The target was 2-amino-4-hydroxy-6-hydroxymethyldihydropteridine diphosphokinase from a Bacillota bacterium, an enzyme of folate biosynthesis. The site on it comprised the beginning of a helix, an exposed strand edge and the adjoining loops.

Target sequence: MEILIGLGGNLGDRARYLAEAVSYLKDMMAVTSQSDIYESEPWGYMHQPRFLNAVVQAETDLEPLGILDLLKSFEINAGRQEIFRYGPRVIDLDLLAYGDWVFQSCRLTLPHPRMHERLFVLQPLCDFRPDWRHPILGKTARTLCDALLQDTPEAARPWQR

The starting design, a 63-residue minibinder: GKIKMTLDSEGILRIQLPPSFTDRDAPIEGLYVVKKLKKNGFKIKSVRIFEKNGIWYIVIELE

Backbone model:
């Protein structure tokens, strides 16, 4: 099954944490494509560092909840700040899509219910899959991204070290 | 319980899973059904998996 995974983080060596997340995913599944890294402003929050985001495509034989378990396992281990669990995140891994399946549960909704509203997902996704079609909306990643750019004064920007 | 399955004249396969099935079990069953359909030459247009009133459903549109 082909899947899409979103990566994001705004703490410490953000690029290193994203690279470690990609390395972990490569150990667990066949990563077939990877976007460039993008930088975006955090929502509504003074005093938070800017986020780095990326999207990867992978192939796996795991079912959706098995993938969620792998993603949550990495997030817990990477973020050894359990005392400040409400503080800034070290790394987030989101299952964005599981093929073209529509899956709805209390633990997991696919496609991700907000991905079509998020430039920090759509811009990286368009690096390698501008033709990806949202199974509910019927629109391509390119179409969704372009529409959102018209309505949003700030976009995520390619990050340079 | 048992799995209840119907296929209508429009090519919609509807599967009602037993009450013991969970949010993990339903997509596993979905993968199994999709694999068997593809092996037997069916083309799949859509797969939807959802819960209603504690019961999991798989709805597959063929062709």
């Amino acid at each position: 099954m082909e899947i899409l995974i979103g990566l994001g983080g705004n703490l410490g060596d953000r690029a290193r944490y994203l690279a470690e997340a990609v390395s972990y995913l490569k150990d667990m599944m066949a990563v077939t494509s990877q976007s460039d890294i993008y930088e975006s402003e955090p929502w509504g929050y003074m005093h938070q560092p800017r986020f780095l985001n990326a999207v990867v495509q992978a192939e796996t034989d795991l079912e959706p909840l098995g993938i969620l378990d792998l993603l949550k396992s990495f997030e817990i281990n990477a973020g050894r700040q359990e005392i400040f669990r409400y503080g800034p995140r070290v790394i987030d891994l989101d299952l964005l899509a599981y093929g073209d399946w529509v899956f709805q549960s209390c633990r997991l909704t696919l496609p991700h219910p907000r991905m079509h509203e998020r430039l920090f997902v759509l811009q990286p996704l368009c690096d390698f899959r501008p033709d990806w079609r949202h199974p509910i909306l019927g629109k391509t990643a390119r179409t969704l991204c372009d529409a959102l750019l018209q309505d949003t004064p700030e976009a995520a920007r390619p990050w340079q070290r | 319980g048992k799995i209840k399955m119907t296929l209508d004249s429009e090519g919609i396969l509807r599967i009602q899973l037993p009450p013991s099935f969970t949010d993990r079990d339903a997509p596993i069953e979905g993968l199994y059904v999709v694999k068997k359909l593809k092996k037997n030459g069916f083309k799949i247009k859509s797969v939807r998996i959802f819960e209603k009133n504690g019961i999991w459903y798989i709805v597959i549109e063929l062709e």

The binder's first helix lay across the site. Its D23 formed a salt bridge with target R107, its R24 paired with target E63 and D69, and its P27, I28 and L31 rested against the surface. In the binder's third strand, V47 and I49 made backbone hydrogen bonds to target V102 and Q104.

All structures and outcomes here were computed, and none was measured experimentally. Each round introduced substitutions into the best binder so far, called the reference, and was compared with it.

## Round 1: P27N

P27N came out behind in the prediction. Binder P27 had nestled against target P64 and F103, whereas the variant could not be placed with confidence. A polar amide was probably ill suited to this nonpolar patch, where it would shed water with little compensation.

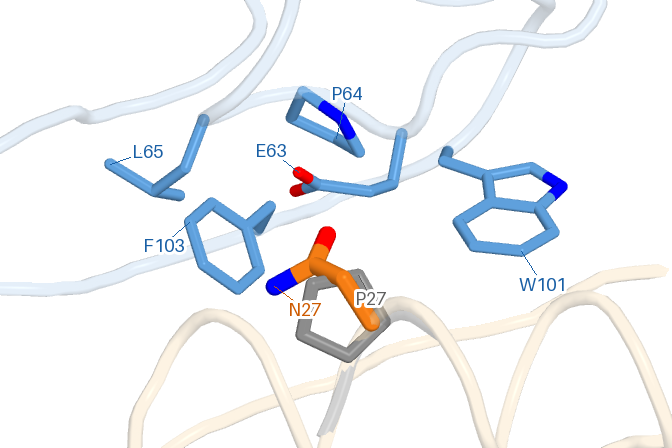
P27N near target P64 and F103, with the variant laid onto the earlier pose, the old side chain gray, the new one orange and target residues blue. The close-ups each come from a single predicted structure, whose polar contacts are dashed; only those that persist from model to model count as bonds in the text.

## Round 2: D23N

With D23N, predicted affinity was much lower. The binder's aspartate had formed a salt bridge with target R107, and no reliable pose emerged without it. Asparagine has nearly the same shape but is neutral, so the negative charge was likely what mattered.

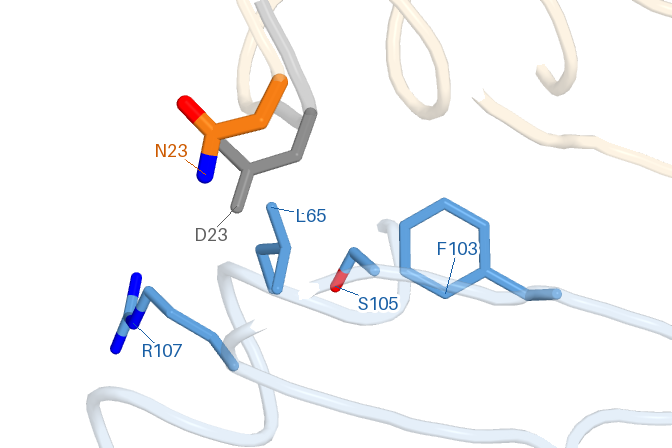
D23N with target L65, F103, S105 and R107.

## Round 3: R24A+I28Q

R24A+I28Q was expected to be a far weaker binder. Binder R24 had paired with target E63 and D69 while leaning on L65, and binder I28 had touched E63. The variant's placement was uncertain. Losing a positive charge beside an acidic patch was a plausible cause, but the glutamine may have contributed.

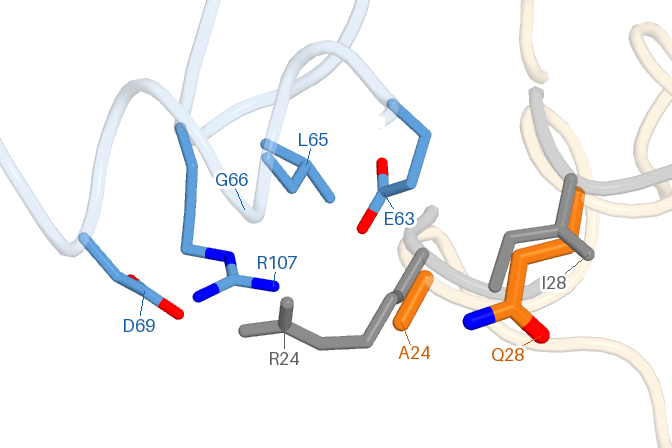
R24A+I28Q with target E63, L65, D69 and R107.

## Round 4: R24V+R48P

R24V+R48P also fell far behind in the prediction, with no dependable pose. Valine could not replace the arginine's salt bridges. Binder R48 had lain against target V102, and proline, which lacks a backbone NH and fits poorly within strands, may have distorted the pairing there. Either substitution could have been responsible.

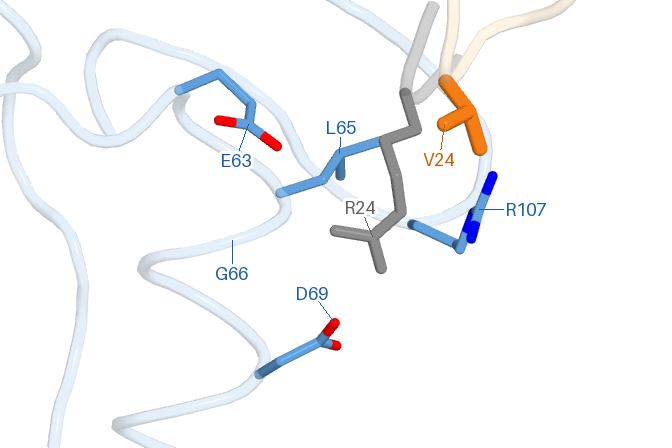
R24V with target E63, L65, D69 and R107.

## Round 5: E10N+E29Y

E10N+E29Y was a better predicted binder and became the reference. Neither binder position, 10 in a loop or 29 in the first helix, touched the target consistently before or after. The pair removed negative charge from the binder, but the contacts did not explain the gain.

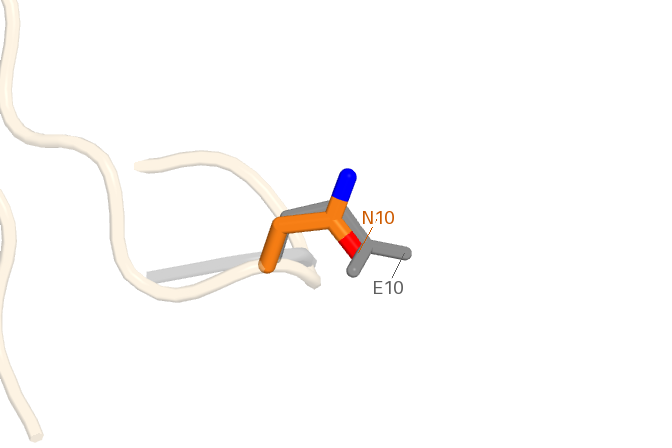
E10N, with no target residue near enough to be drawn.

## Round 6: M5K+K35R

M5K+K35R was expected to enhance affinity greatly, and both substitutions were carried forward. Binder position 5, in the first strand, had no lasting target contact as either residue. K35, in the first helix, had none either, but R35 reached target D61, forming a salt bridge and a hydrogen bond to its backbone. Arginine's broad guanidinium group suits such dual contacts, although the gain could not be assigned to it alone.

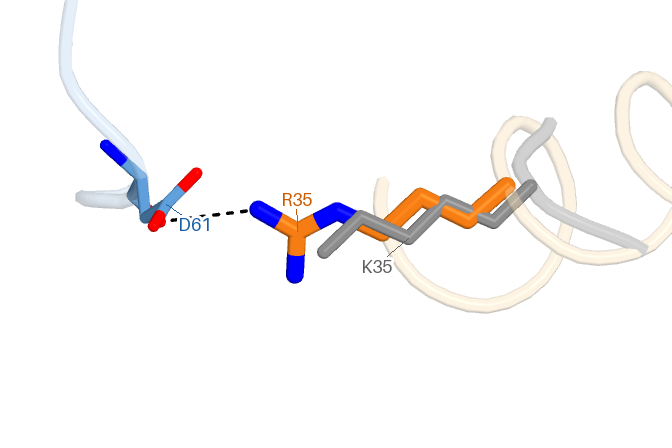
K35R with target D61.

## Round 7: P27M

P27M was a much poorer predicted binder. Methionine kept the proline's contacts with target P64 and F103 and added L65. Touching more of the target was therefore no guarantee of improvement, and the longer side chain probably crowded a spot where the binder's helix ran close to the surface.

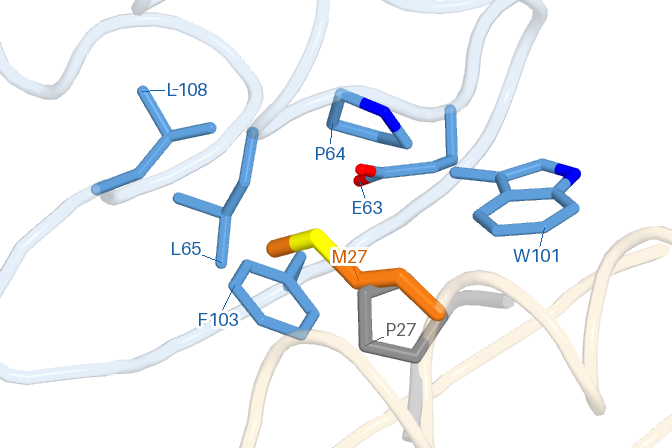
P27M with target P64, L65, W101 and F103.

## Round 8: I28M

I28M left predicted affinity about level and was not kept. Methionine lay against target E63 just as isoleucine had, and binder L31 regained a contact with target Y98 that it had made in the starting design. Position 28 apparently accepted either a branched or a straight nonpolar side chain.

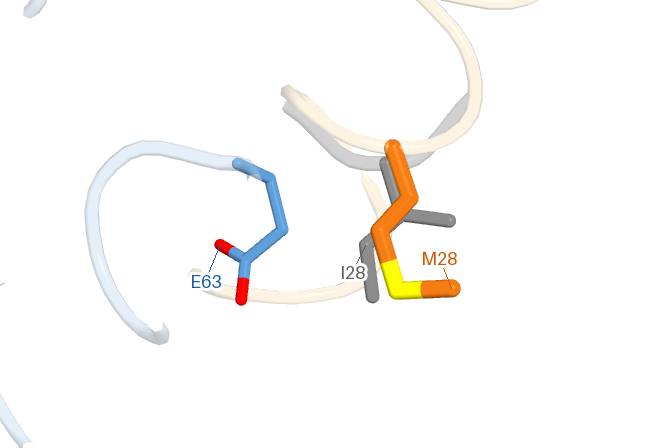
I28M with target E63.

## Round 9: R35K+K36Q

R35K+K36Q came out roughly even in the prediction, so the reference stayed. Returning to lysine removed the bonds to target D61, and binder position 36 had no stable contact before or after. Binder L31 gained target Y98, while binder V34 lost its contact with target W101.

Unless other changes compensated, the D61 interaction was worth less than round 6 had suggested, and M5K may have contributed to that earlier gain.

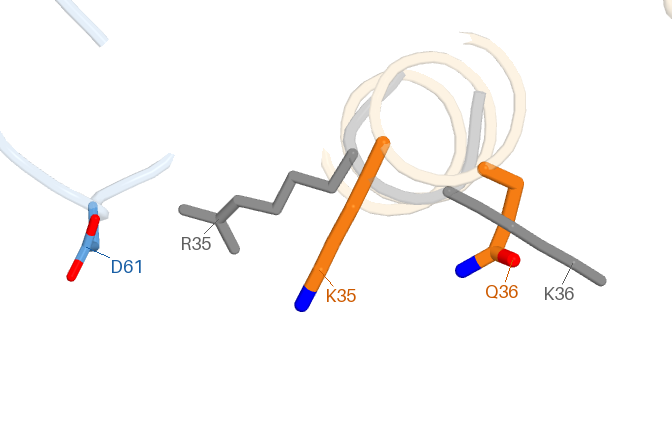
R35K+K36Q with target D61.

## Round 10: L31Y

L31Y was expected to reduce affinity sharply. The binder's leucine had fitted against target E63 and W101, and with tyrosine no trustworthy pose was found. A rigid ring tipped with a hydroxyl was presumably too large or too polar for that space.

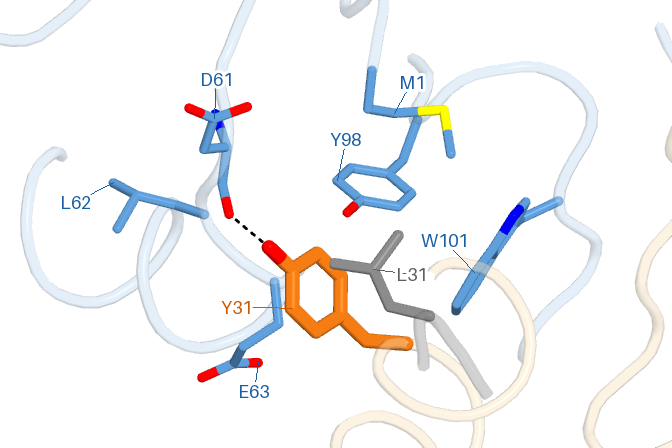
L31Y with target E63, Y98 and W101.

## Round 11: D23E+R35E

For D23E+R35E, predicted affinity was lower. Binder E23 lost the salt bridge to target R107, although it touched L65, S105 and R107 and hydrogen-bonded to S105 and the backbone of C106 and R107. Binder E35 gave up the bonds to target D61. The longer acid at 23 may have been misaligned, or the acid at 35 repelled by D61, and this round could not separate those explanations.

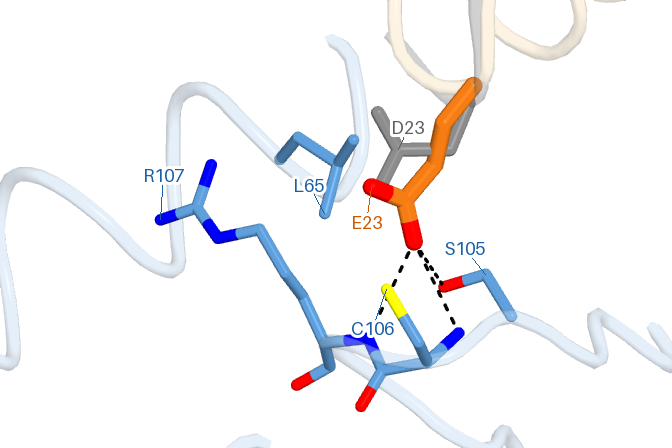
D23E with target L65, S105, C106 and R107.

## Round 12: P27A

P27A came out ahead in the prediction and became the reference. Alanine kept the contact with target F103 but lost P64, and binder W56 lost touch with F103. Meanwhile binder D23 settled against target L65 and S105, hydrogen-bonding to the latter.

A small, nonpolar, helix-favoring residue may have let the helix seat better. That reading also fitted the setbacks with polar asparagine and bulky methionine.

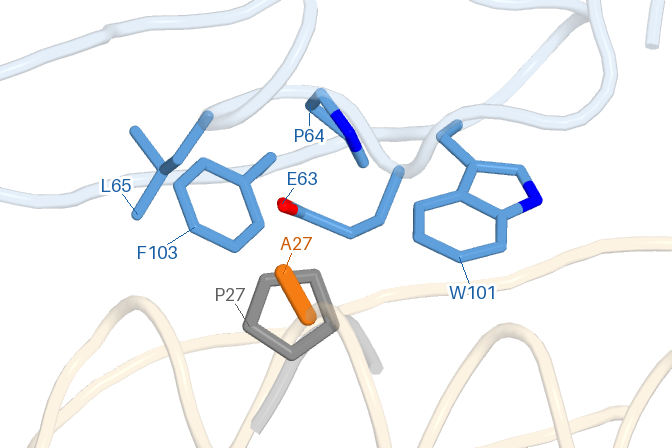
P27A with target P64, L65, W101 and F103.

## Round 13: I49Q+E51Q

I49Q+E51Q was expected to be a weaker binder, and it adopted a different pose. Binder I49 had covered target W101 and F103 and made backbone hydrogen bonds with V102 and Q104. Glutamine kept the Q104 bond but lost the rest, lying against S105 instead. Binder position 51 lost only a marginal contact with Q104. The missing hydrophobic anchor at 49 seemed the likelier cause, though it was not tested alone.

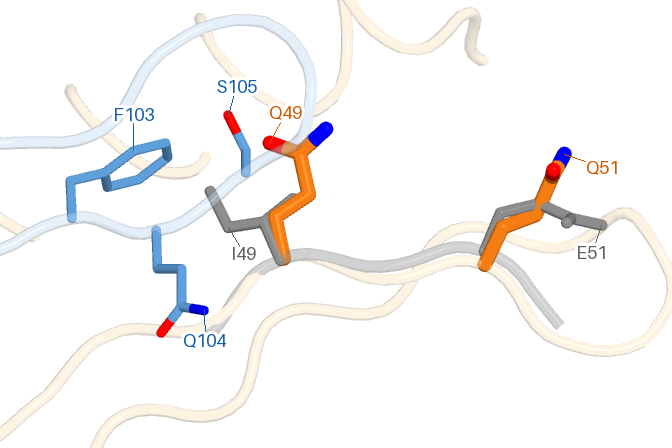
I49Q+E51Q with target F103, Q104 and S105, the old binder laid onto the new pose.

## Round 14: D23S

D23S came out far behind in the prediction. Serine only grazed target L65, F103 and S105, losing both the hydrogen bond to S105 and the salt bridge to R107. Together with D23N, this suggested that polarity was not enough and that the position needed a carboxylate.

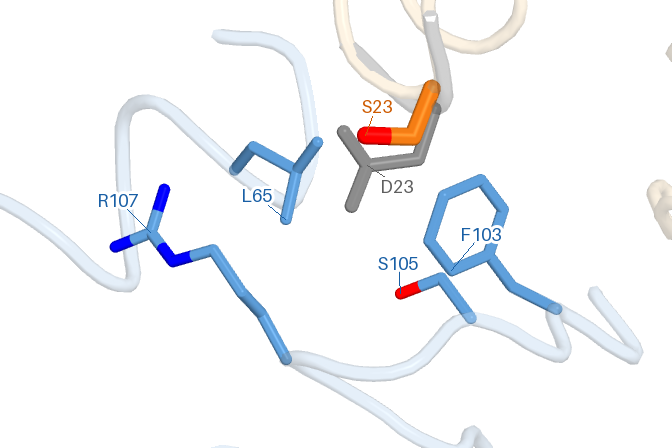
D23S with target L65, F103, S105 and R107.

## Round 15: R24I+A27L

R24I+A27L gave a much lower predicted affinity. Binder I24 touched target L65 and R107 but could not form salt bridges with E63 and D69. Binder L27 spread beyond F103 to target P64, L65 and W101. Elsewhere, binder W56 traded target Q104 for F103, D23 lost L65, and I49 lost its backbone bond with Q104.

Bulk at 27 may have levered the binder out of position, but the loss of the arginine could equally have contributed.

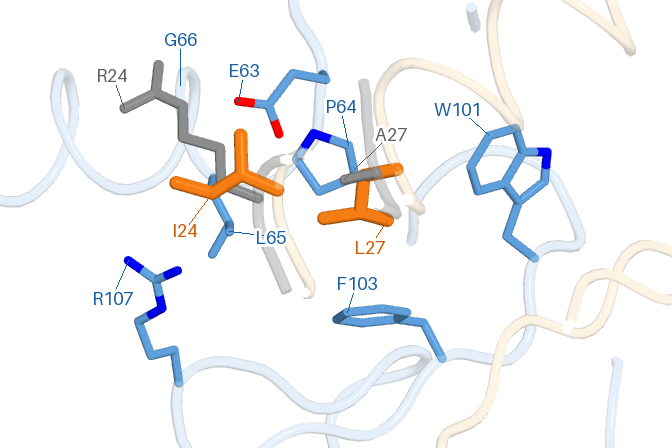
R24I+A27L with target E63, P64, L65, W101, F103 and R107.

## Round 16: R24M+I49Q

R24M+I49Q was a poorer predicted binder, with a shifted pose. Binder M24 left target E63, L65 and D69 for S105, C106 and R107. Binder Q49 preserved the strand pairing and the F103 contact and added a hydrogen bond to the Q104 backbone, but lost W101.

Binder D23 exchanged its L65 contact and its bonds to S105 and R107 for a hydrogen bond to the target's C106 backbone, while binder L31 gained P64 and L65. Either substitution may have driven the shift, and the new contacts apparently did not repay the losses.

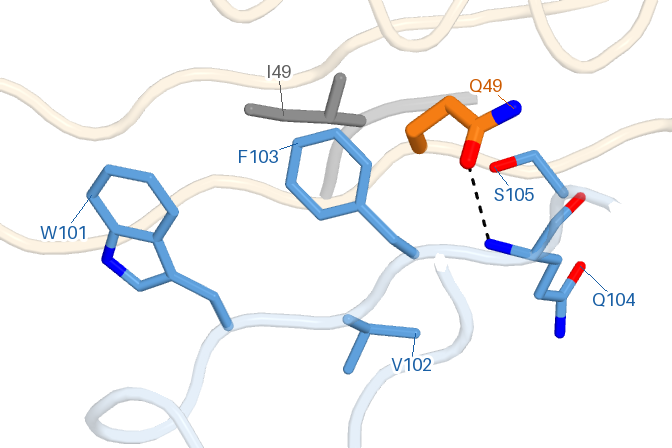
I49Q with target W101, V102, F103 and Q104.

## What the predictions favored

The best design was the reference from round 12, carrying M5K+E10N+P27A+E29Y+K35R. It had a confidently modelled interface and was expected to be a far stronger binder than the start.

Final sequence: GKIKKTLDSNGILRIQLPPSFTDRDAAIYGLYVVRKLKKNGFKIKSVRIFEKNGIWYIVIELE

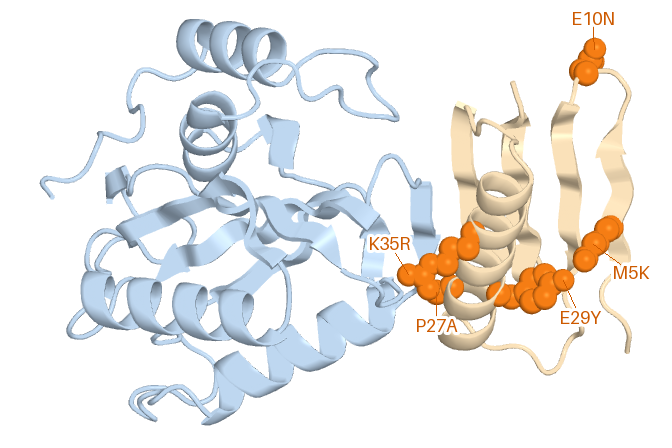
The final complex, with the target pale blue, the binder pale orange and side chains that differ from the start as orange spheres.

On the binder's helix, the predictions favored aspartate at 23, facing target R107 and S105, and arginine at 24, facing E63 and D69. They favored alanine at 27 against F103 and leucine at 31 against E63 and W101, while 28 accepted isoleucine or methionine. Arginine at 35 reached target D61, but its own contribution remained uncertain.

On the binder's strand, they favored keeping the backbone pairing with target V102 and Q104, with nonpolar V47 against W101 and I49 against W101 and F103. The evidence for positions 24, 48 and 49 came only from combined substitutions.

The predictions argued against neutral residues at 23, bulky or polar ones at 27 and tyrosine at 31. More tentatively, they disfavored losing the arginine at 24, or placing proline at 48 or glutamine at 49.